# Side-chain preferences of a minibinder against a Moorena DUF3224 protein

The target was a DUF3224 domain-containing protein from Moorena, represented by a sequence that may cover only one domain. The site lay mainly on its β-strands, which mixed hydrophobic and small polar side chains, and extended onto neighbouring loops.

Target sequence: MPQQIIYALQFSGQAIPQNDQGTVLKATTHAPSSSITSVVKQGVDAQIQTVEGGVAQFSSTVEFLTDNTFTESGTITFGQGNSLRFGTVGQGAIGPSPEEGVSHGVVSWRLIKGTGVFENARGFITSNFTVGAEGEVTDNQFGVIYLM

Starting 70-residue minibinder: MKYEHYFEVKGNYRLYGTSHLNENGRNVYYFAVYDKKTKTLKLLIVETDDEEEVEKAFEKMKKLFEKLAR

The two are predicted to dock like this:
């Protein structure tokens, strides 16, 4: 039976245009360590909070397909040779949020490849993020990872 | 898909809804309440094709969000 990991990390950082048109961006963010206090099953709450420890690093390339849709691929590293690579399921979406000057977006990723403890990992991660007027990113990532 | 791109803000709190199809073709829904001040999340994940079950899960998290954001 594959081991299940409830993935939840809160990244912050920047998204910076890579071309003059602003249609390709690089997102570089980081997340402090977190803990999960419950195991997820239908109807079960999980509380996730930041704890002291290592820092996850996130780097991705975002390519807009329209003004409001995009694809994203990249890598999350956890130190000590542990990493996950991902690509987009379908398309991501971004648009205005109720907060002035802040855009909200969402995208789902399929895990493609892992290293270290994640070598045979499968699963999905969803990203719910905001981007401020100066490219400030806050990204809450949730998912279920299976270690095969 | 309902709750694929759900986002609501009140004060320091955000309510998220996300969904996708899993590898077995079933729907997976993620509902979360994020507290910006404490940087904590409460997360509810449900894998189901039953719309009533999804609505109950959403209402649970929506009520929590409203209670915290008062």

All structures were computed, and every effect on binding is a prediction rather than a measurement. The starting binder met the target mostly through four strands and their loops. A script chose the substitutions, making each variant from the best design so far.

## The binder's strands against the target sheet

Y16E in strand 2, with L41F and L43E in strand 4, made binding far less likely by the model. All three original side chains had rested on target F142, and binder Y16 had also hydrogen-bonded to target N140. No reliable pose emerged. Placing two carboxylates beside an aromatic ring was plausibly costly, although the larger side chain at 41 may have contributed.

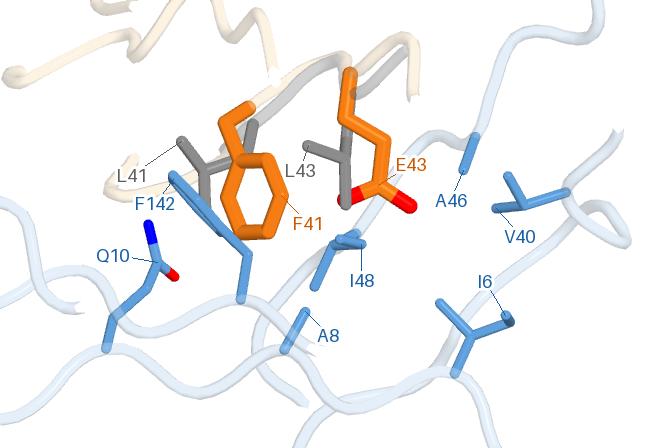
L41F and L43E are overlaid on the earlier pose near target I48 and F142, with old side chains gray, new ones orange and target residues blue. Throughout, dashed lines are the polar contacts of just the one model drawn; the discussion ignores those that don't recur across predictions.

T18L, in strand 2, also left the design much less likely to bind in the model. The threonine had touched target T126 and hydrogen-bonded to target N128, whereas the variant could not be placed with confidence. Leucine is bulkier and has no hydroxyl, which probably suited this polar spot poorly.

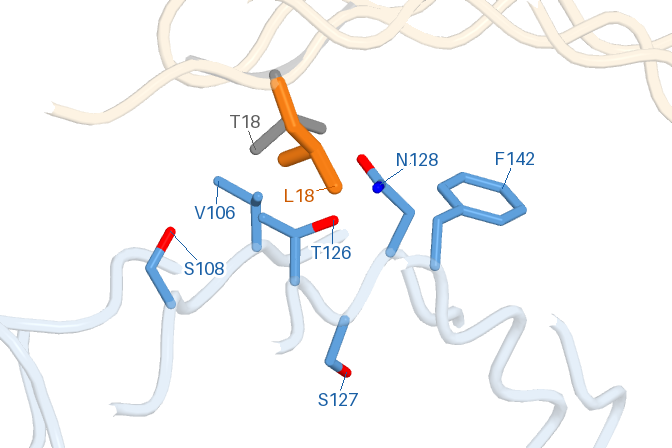
T18L is overlaid on the earlier pose beside target T126 and N128.

With T18H, Y30T and I45L, the model judged binding less likely. Binder Y30, in strand 3, had covered target T126 and F142, while I45, in strand 4, had only grazed target V144. The new pose was uncertain, so crowding at 18 and loss of the ring at 30 both remained possible explanations.

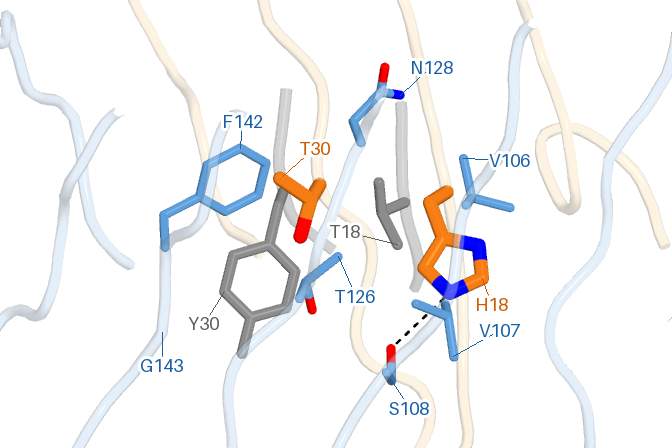
T18H and Y30T are shown with target T126, N128 and F142.

T18S made the design more likely to bind, by the model, and was carried forward. Serine kept the hydrogen bond to target N128 and formed another to target T126, against which threonine had only packed. Removing the methyl group may have let the hydroxyl settle between these polar partners. Elsewhere, binder E23 lost its salt bridge to target R110.

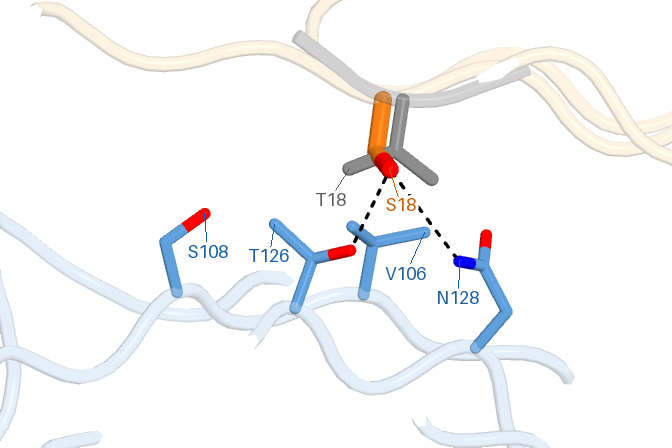
T18S is shown among target V106, S108, T126 and N128.

F7H, I45L and E47D together sharply reduced the modelled likelihood of binding. Binder F7, in strand 1, had nestled among target S97, P98, H104 and T130. In strand 4, I45 had met target V44, and E47 had no lasting partner. The variant gave no dependable pose, but the more polar histidine may have replaced the phenyl ring poorly.

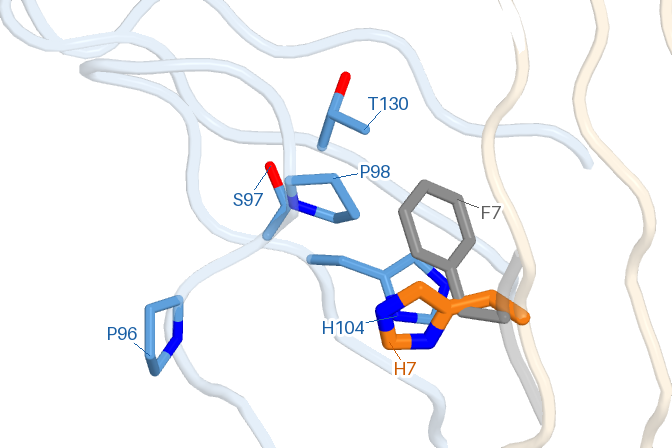
F7H is overlaid on the earlier pose near target S97, P98, H104 and T130.

The variant carrying S18I, N22M and A32V was predicted to be far less likely to bind. Isoleucine removed the hydroxyl that had linked target T126 and N128, and valine added bulk where A32, in binder strand 3, already touched target F142. Binder N22 had only brushed target F124. Crowding between the sheets was a reasonable inference, although no trustworthy pose supported it.

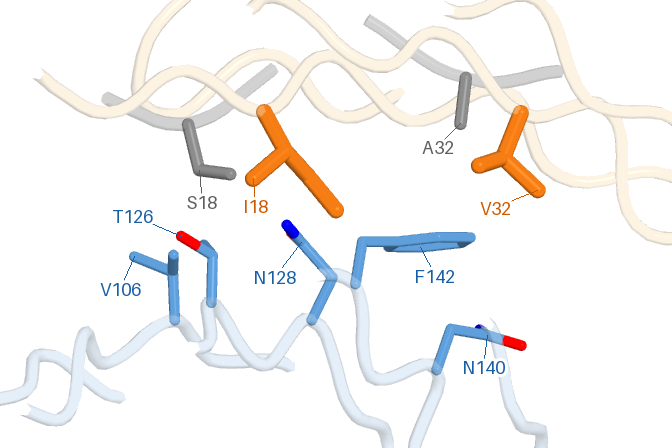
S18I and A32V are shown facing target T126, N128 and F142.

## The flanking loops and strand edges

E23L and Y34E raised the modelled likelihood of binding, and both were retained. In a binder loop, E23 had lain against target F124 alone; leucine also reached R122, G123 and Y146, and neighbouring binder N22 gained a hydrogen bond to target Y146. In strand 3, E34 preserved the tyrosine's hydrogen bond to target Q10. A nonpolar side chain probably suited the aromatic patch, but neither substitution was tested alone.

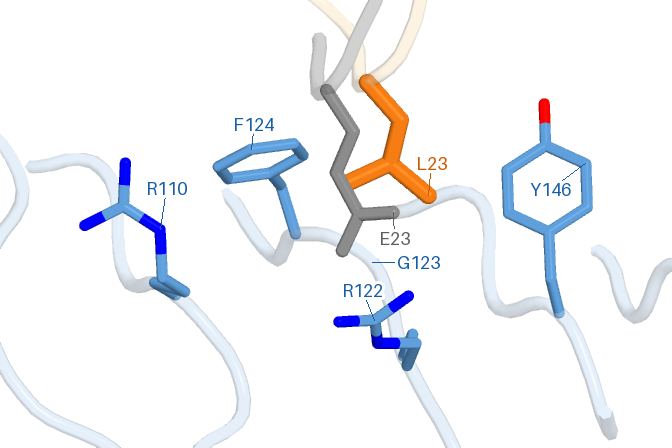
E23L is shown beside target R122, F124 and Y146.

After K36N, L41Y and L43V, binding was far less likely according to the model. The binder loop lost its salt bridge from K36 to target E99. Both strand 4 leucines had contacted target F142, and their backbones had paired with target I48 and A46. In the shifted pose these interactions vanished, leaving Y41 against target Q10 and V43 scarcely reaching target D45.

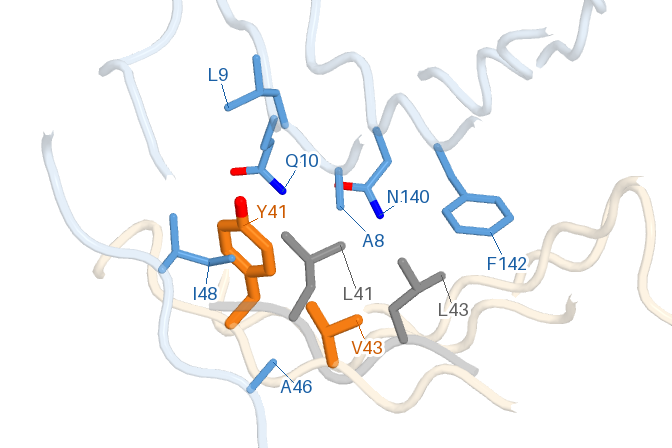
L41Y and L43V are shown with target Q10, A46, I48 and F142.

H20V, in strand 2, lowered the predicted likelihood of binding. Histidine had lain across target S108, F124 and T126; valine kept T126 but otherwise met F142, G143 and V144. The binder shifted, and its H5 lost contact with target A93 and hydrogen bonds to target H104. The new hydrophobic contacts apparently did not compensate.

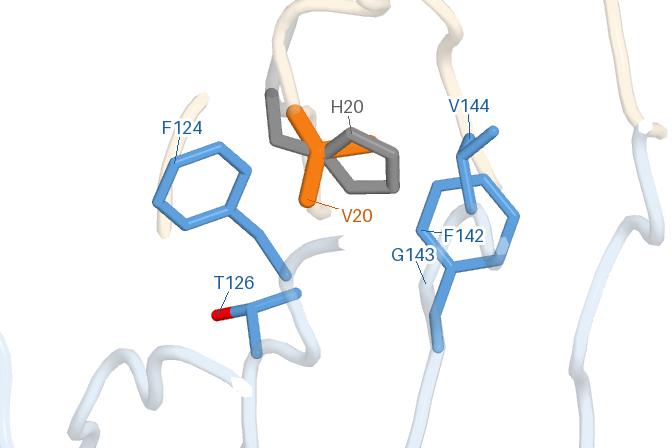
H20V is shown near target F124, T126 and F142, with the earlier binder overlaid on the variant's pose.

E4D, F7E and S19A produced a design that the model found much less likely to bind. Glutamate at 7 kept none of the ring's contacts around target P98 and H104. The binder adopted a different pose, in which D4 and the backbone of A19 hydrogen-bonded to target N128. This again suggested a role for F7, without isolating it.

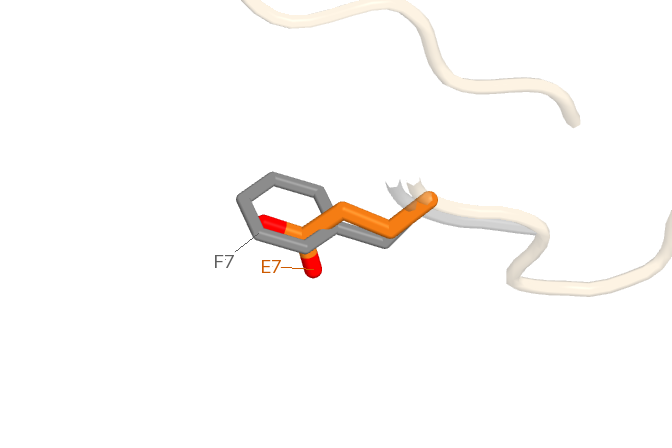
F7E is shown with the earlier binder overlaid on the variant's pose and no target residue near enough to draw.

With H5K, L21K and I45V, binding became more likely by the model, giving a new best design so far. The contacts did not explain the gain. Loop residue K5 still lay on target A93, H104 and V106 but lacked the histidine's hydrogen bonds, and K21, like leucine, only skimmed target F124. Binder V45 lost the backbone pairing with target V44, and S18 its bond to target N128.

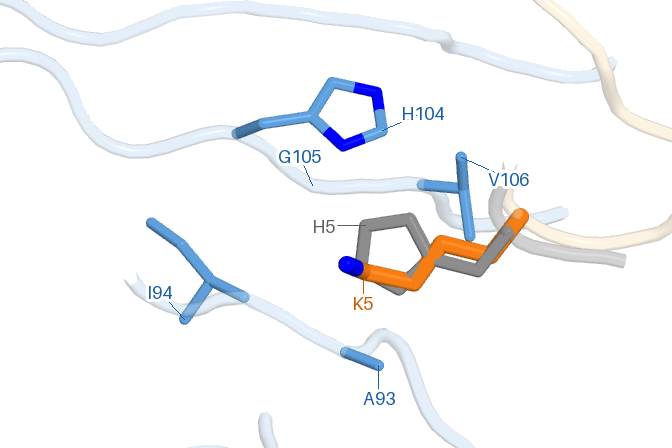
H5K is shown against target A93, H104 and V106.

E34D, L41H and L43P made predicted binding far less likely. Binder E34 had hydrogen-bonded to target Q10, while the leucines had combined backbone pairing with packing against target F142. No convincing pose was found. Proline lacks an amide hydrogen and may have disrupted strand 4, while histidine made its surface more polar.

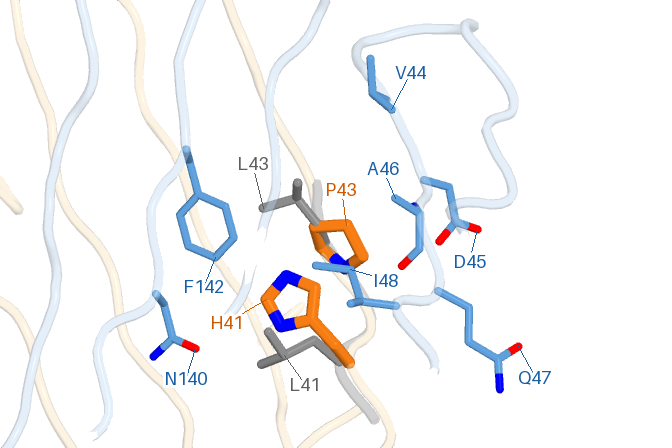
L41H and L43P are overlaid on the earlier pose beside target A46, I48 and F142.

The K5H, N22D and L23E variant was less likely to bind, by the model. Histidine at 5 touched the same residues as lysine. However, D22 lost the hydrogen bond to target Y146, and E23 left that ring and only grazed target R122 and F124. The contacts therefore pointed to the two acidic residues beside the aromatic patch as the likelier cause.

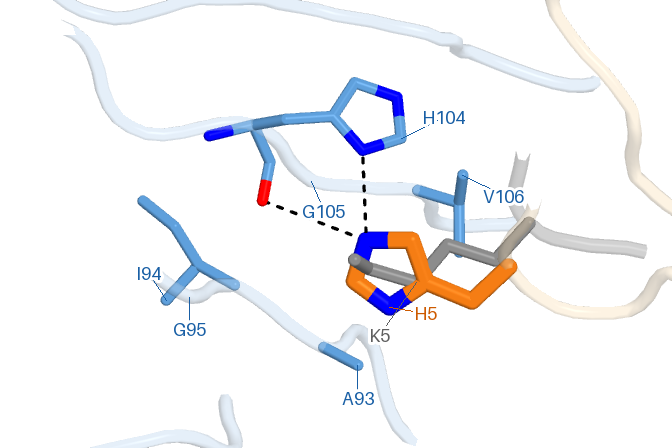
K5H is shown beside target A93, H104 and V106.

## The central face and its rim

K5N, S18L and A32L greatly lowered the computed likelihood of binding. Both leucines reached additional target residues, L18 adding S127 and F142 and L32 adding N140, while N5 kept only target V106. Meanwhile, binder N22, K36 and L41 lost interactions with target Y146, E99 and F142, respectively. Extra central bulk may have prised the outer contacts apart.

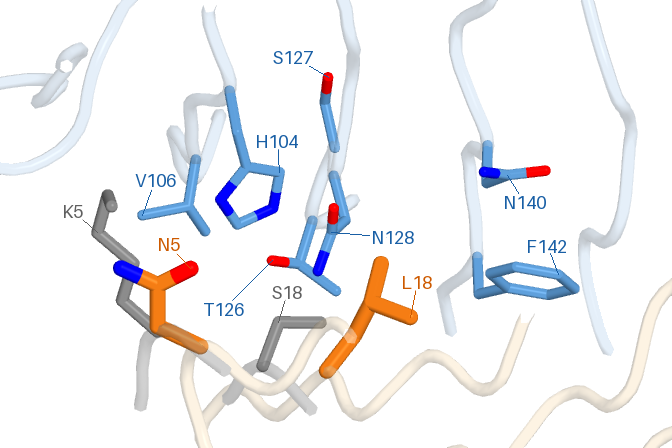
S18L and K5N are shown with target V106, T126, N128 and F142.

H20V, applied to the design now carrying K5, made binding far less likely in the model. Valine retained target F124 and T126 and exchanged I125 for G143. The losses lay mainly elsewhere: binder K5 left target A93, L23 left target F124, and N22 no longer hydrogen-bonded to target Y146. The substitution seemed to unsettle the surrounding contacts.

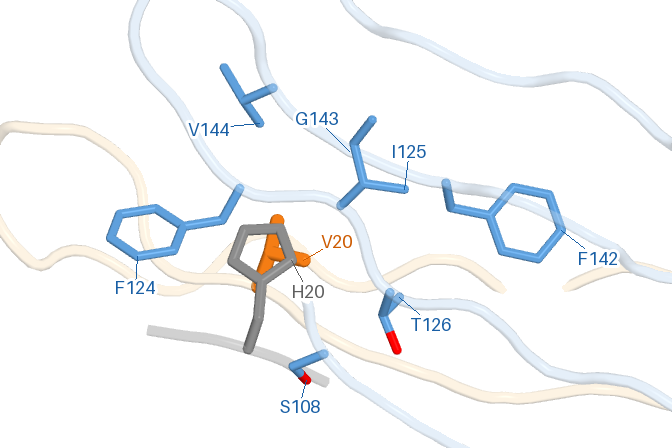
H20V is shown among target F124, I125, T126 and G143.

H20V combined with Y30F and M61A was more likely to bind, by the model, and all three were kept. Here valine preserved the histidine's contacts with target F124, I125 and T126, and F30 preserved the tyrosine's with target T126, F142 and G143. Position 61, in the binder's helix, had no stable target contact before or after. Binder V9 gained target P98 and R14 gained a hydrogen bond to target T130, although some other contacts lapsed. Since H20V alone had been unfavourable, one or both companions probably changed how the sheet was seated.

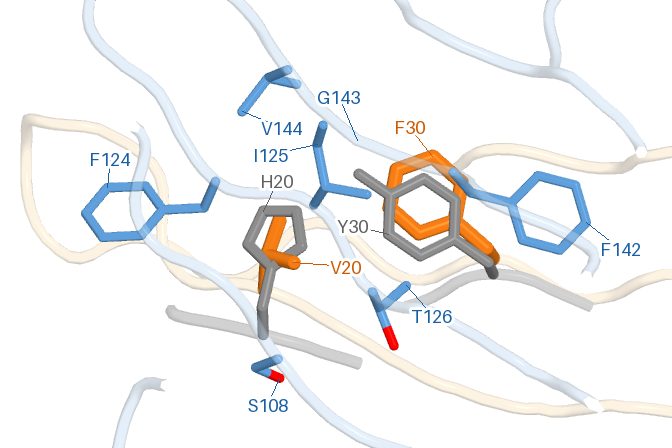
H20V and Y30F are shown against target F124, I125, T126 and F142.

With L23K, F30I and K39L, the modelled chance of binding fell steeply. Binder L23 had rested on target Y146, F30 had spanned target T126, F142 and G143, and K39 had made only glancing contacts. The pose became unreliable, perhaps because charge returned to the aromatic patch or because branched isoleucine could not replace a flat ring.

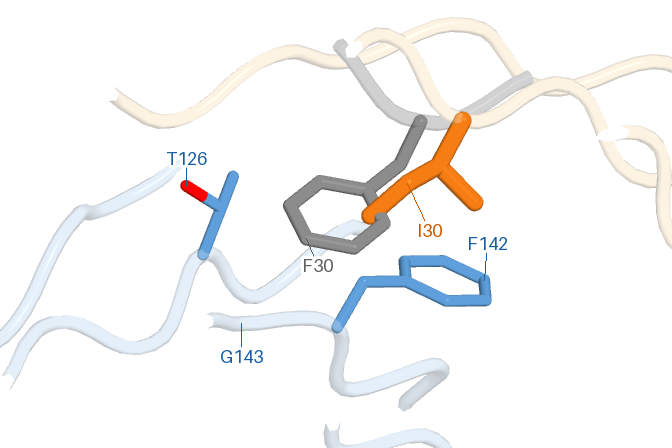
F30I is shown with target T126, F142 and G143.

V9Y and R14T left the design much less likely to bind, according to the model. In strand 2, threonine lost the arginine's salt bridge to target E99 and hydrogen bond to target T130. In strand 1, Y9 hydrogen-bonded to target H104, but binder F7 lost its hold on target S97, P98 and T130. Both the missing charge and displacement of F7 by the tyrosine may have mattered.

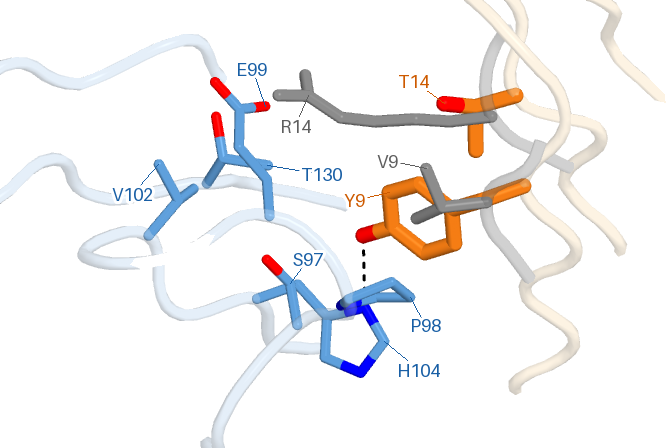
V9Y and R14T are shown near target P98, E99, H104 and T130.

## The interface as a whole

The best design overall carried H5K, T18S, H20V, L21K, E23L, Y30F, Y34E, I45V and M61A. By the model, it was far more likely to bind than the starting design, and its interface was predicted with confidence.

Final sequence: MKYEKYFEVKGNYRLYGSSVKNLNGRNVYFFAVEDKKTKTLKLLVVETDDEEEVEKAFEKAKKLFEKLAR

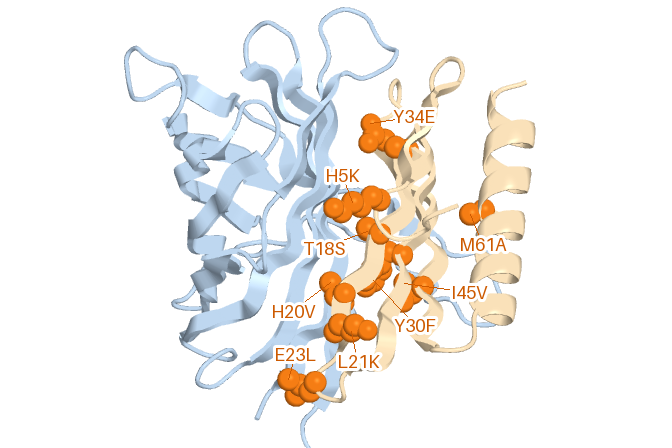
The final complex is shown with the target pale blue, the binder pale orange and side chains that differ from the start as orange spheres.

At the centre, the predictions favoured a small hydroxyl-bearing residue at binder position 18, facing target T126 and N128; this was the only gain isolated by a single substitution. Nearby they favoured Y16 against target N128, and a nonpolar cover for target F142 made of a ring at 30, alanine at 32 and leucines at 41 and 43. Valine at 20 was favoured only alongside Y30F and M61A.

At the rim, the preferred design placed leucine at 23 against target Y146, phenylalanine at 7 and compact valine at 9 against target P98, and positive charges at 14 and 36 beside target E99. These preferences rested on combined substitutions and were therefore less certain. The predictions argued against extra bulk at 18 and 32, charge at 23, polar replacements at 7, 16, 41 and 43, proline in strand 4, and removal of either salt bridge to target E99.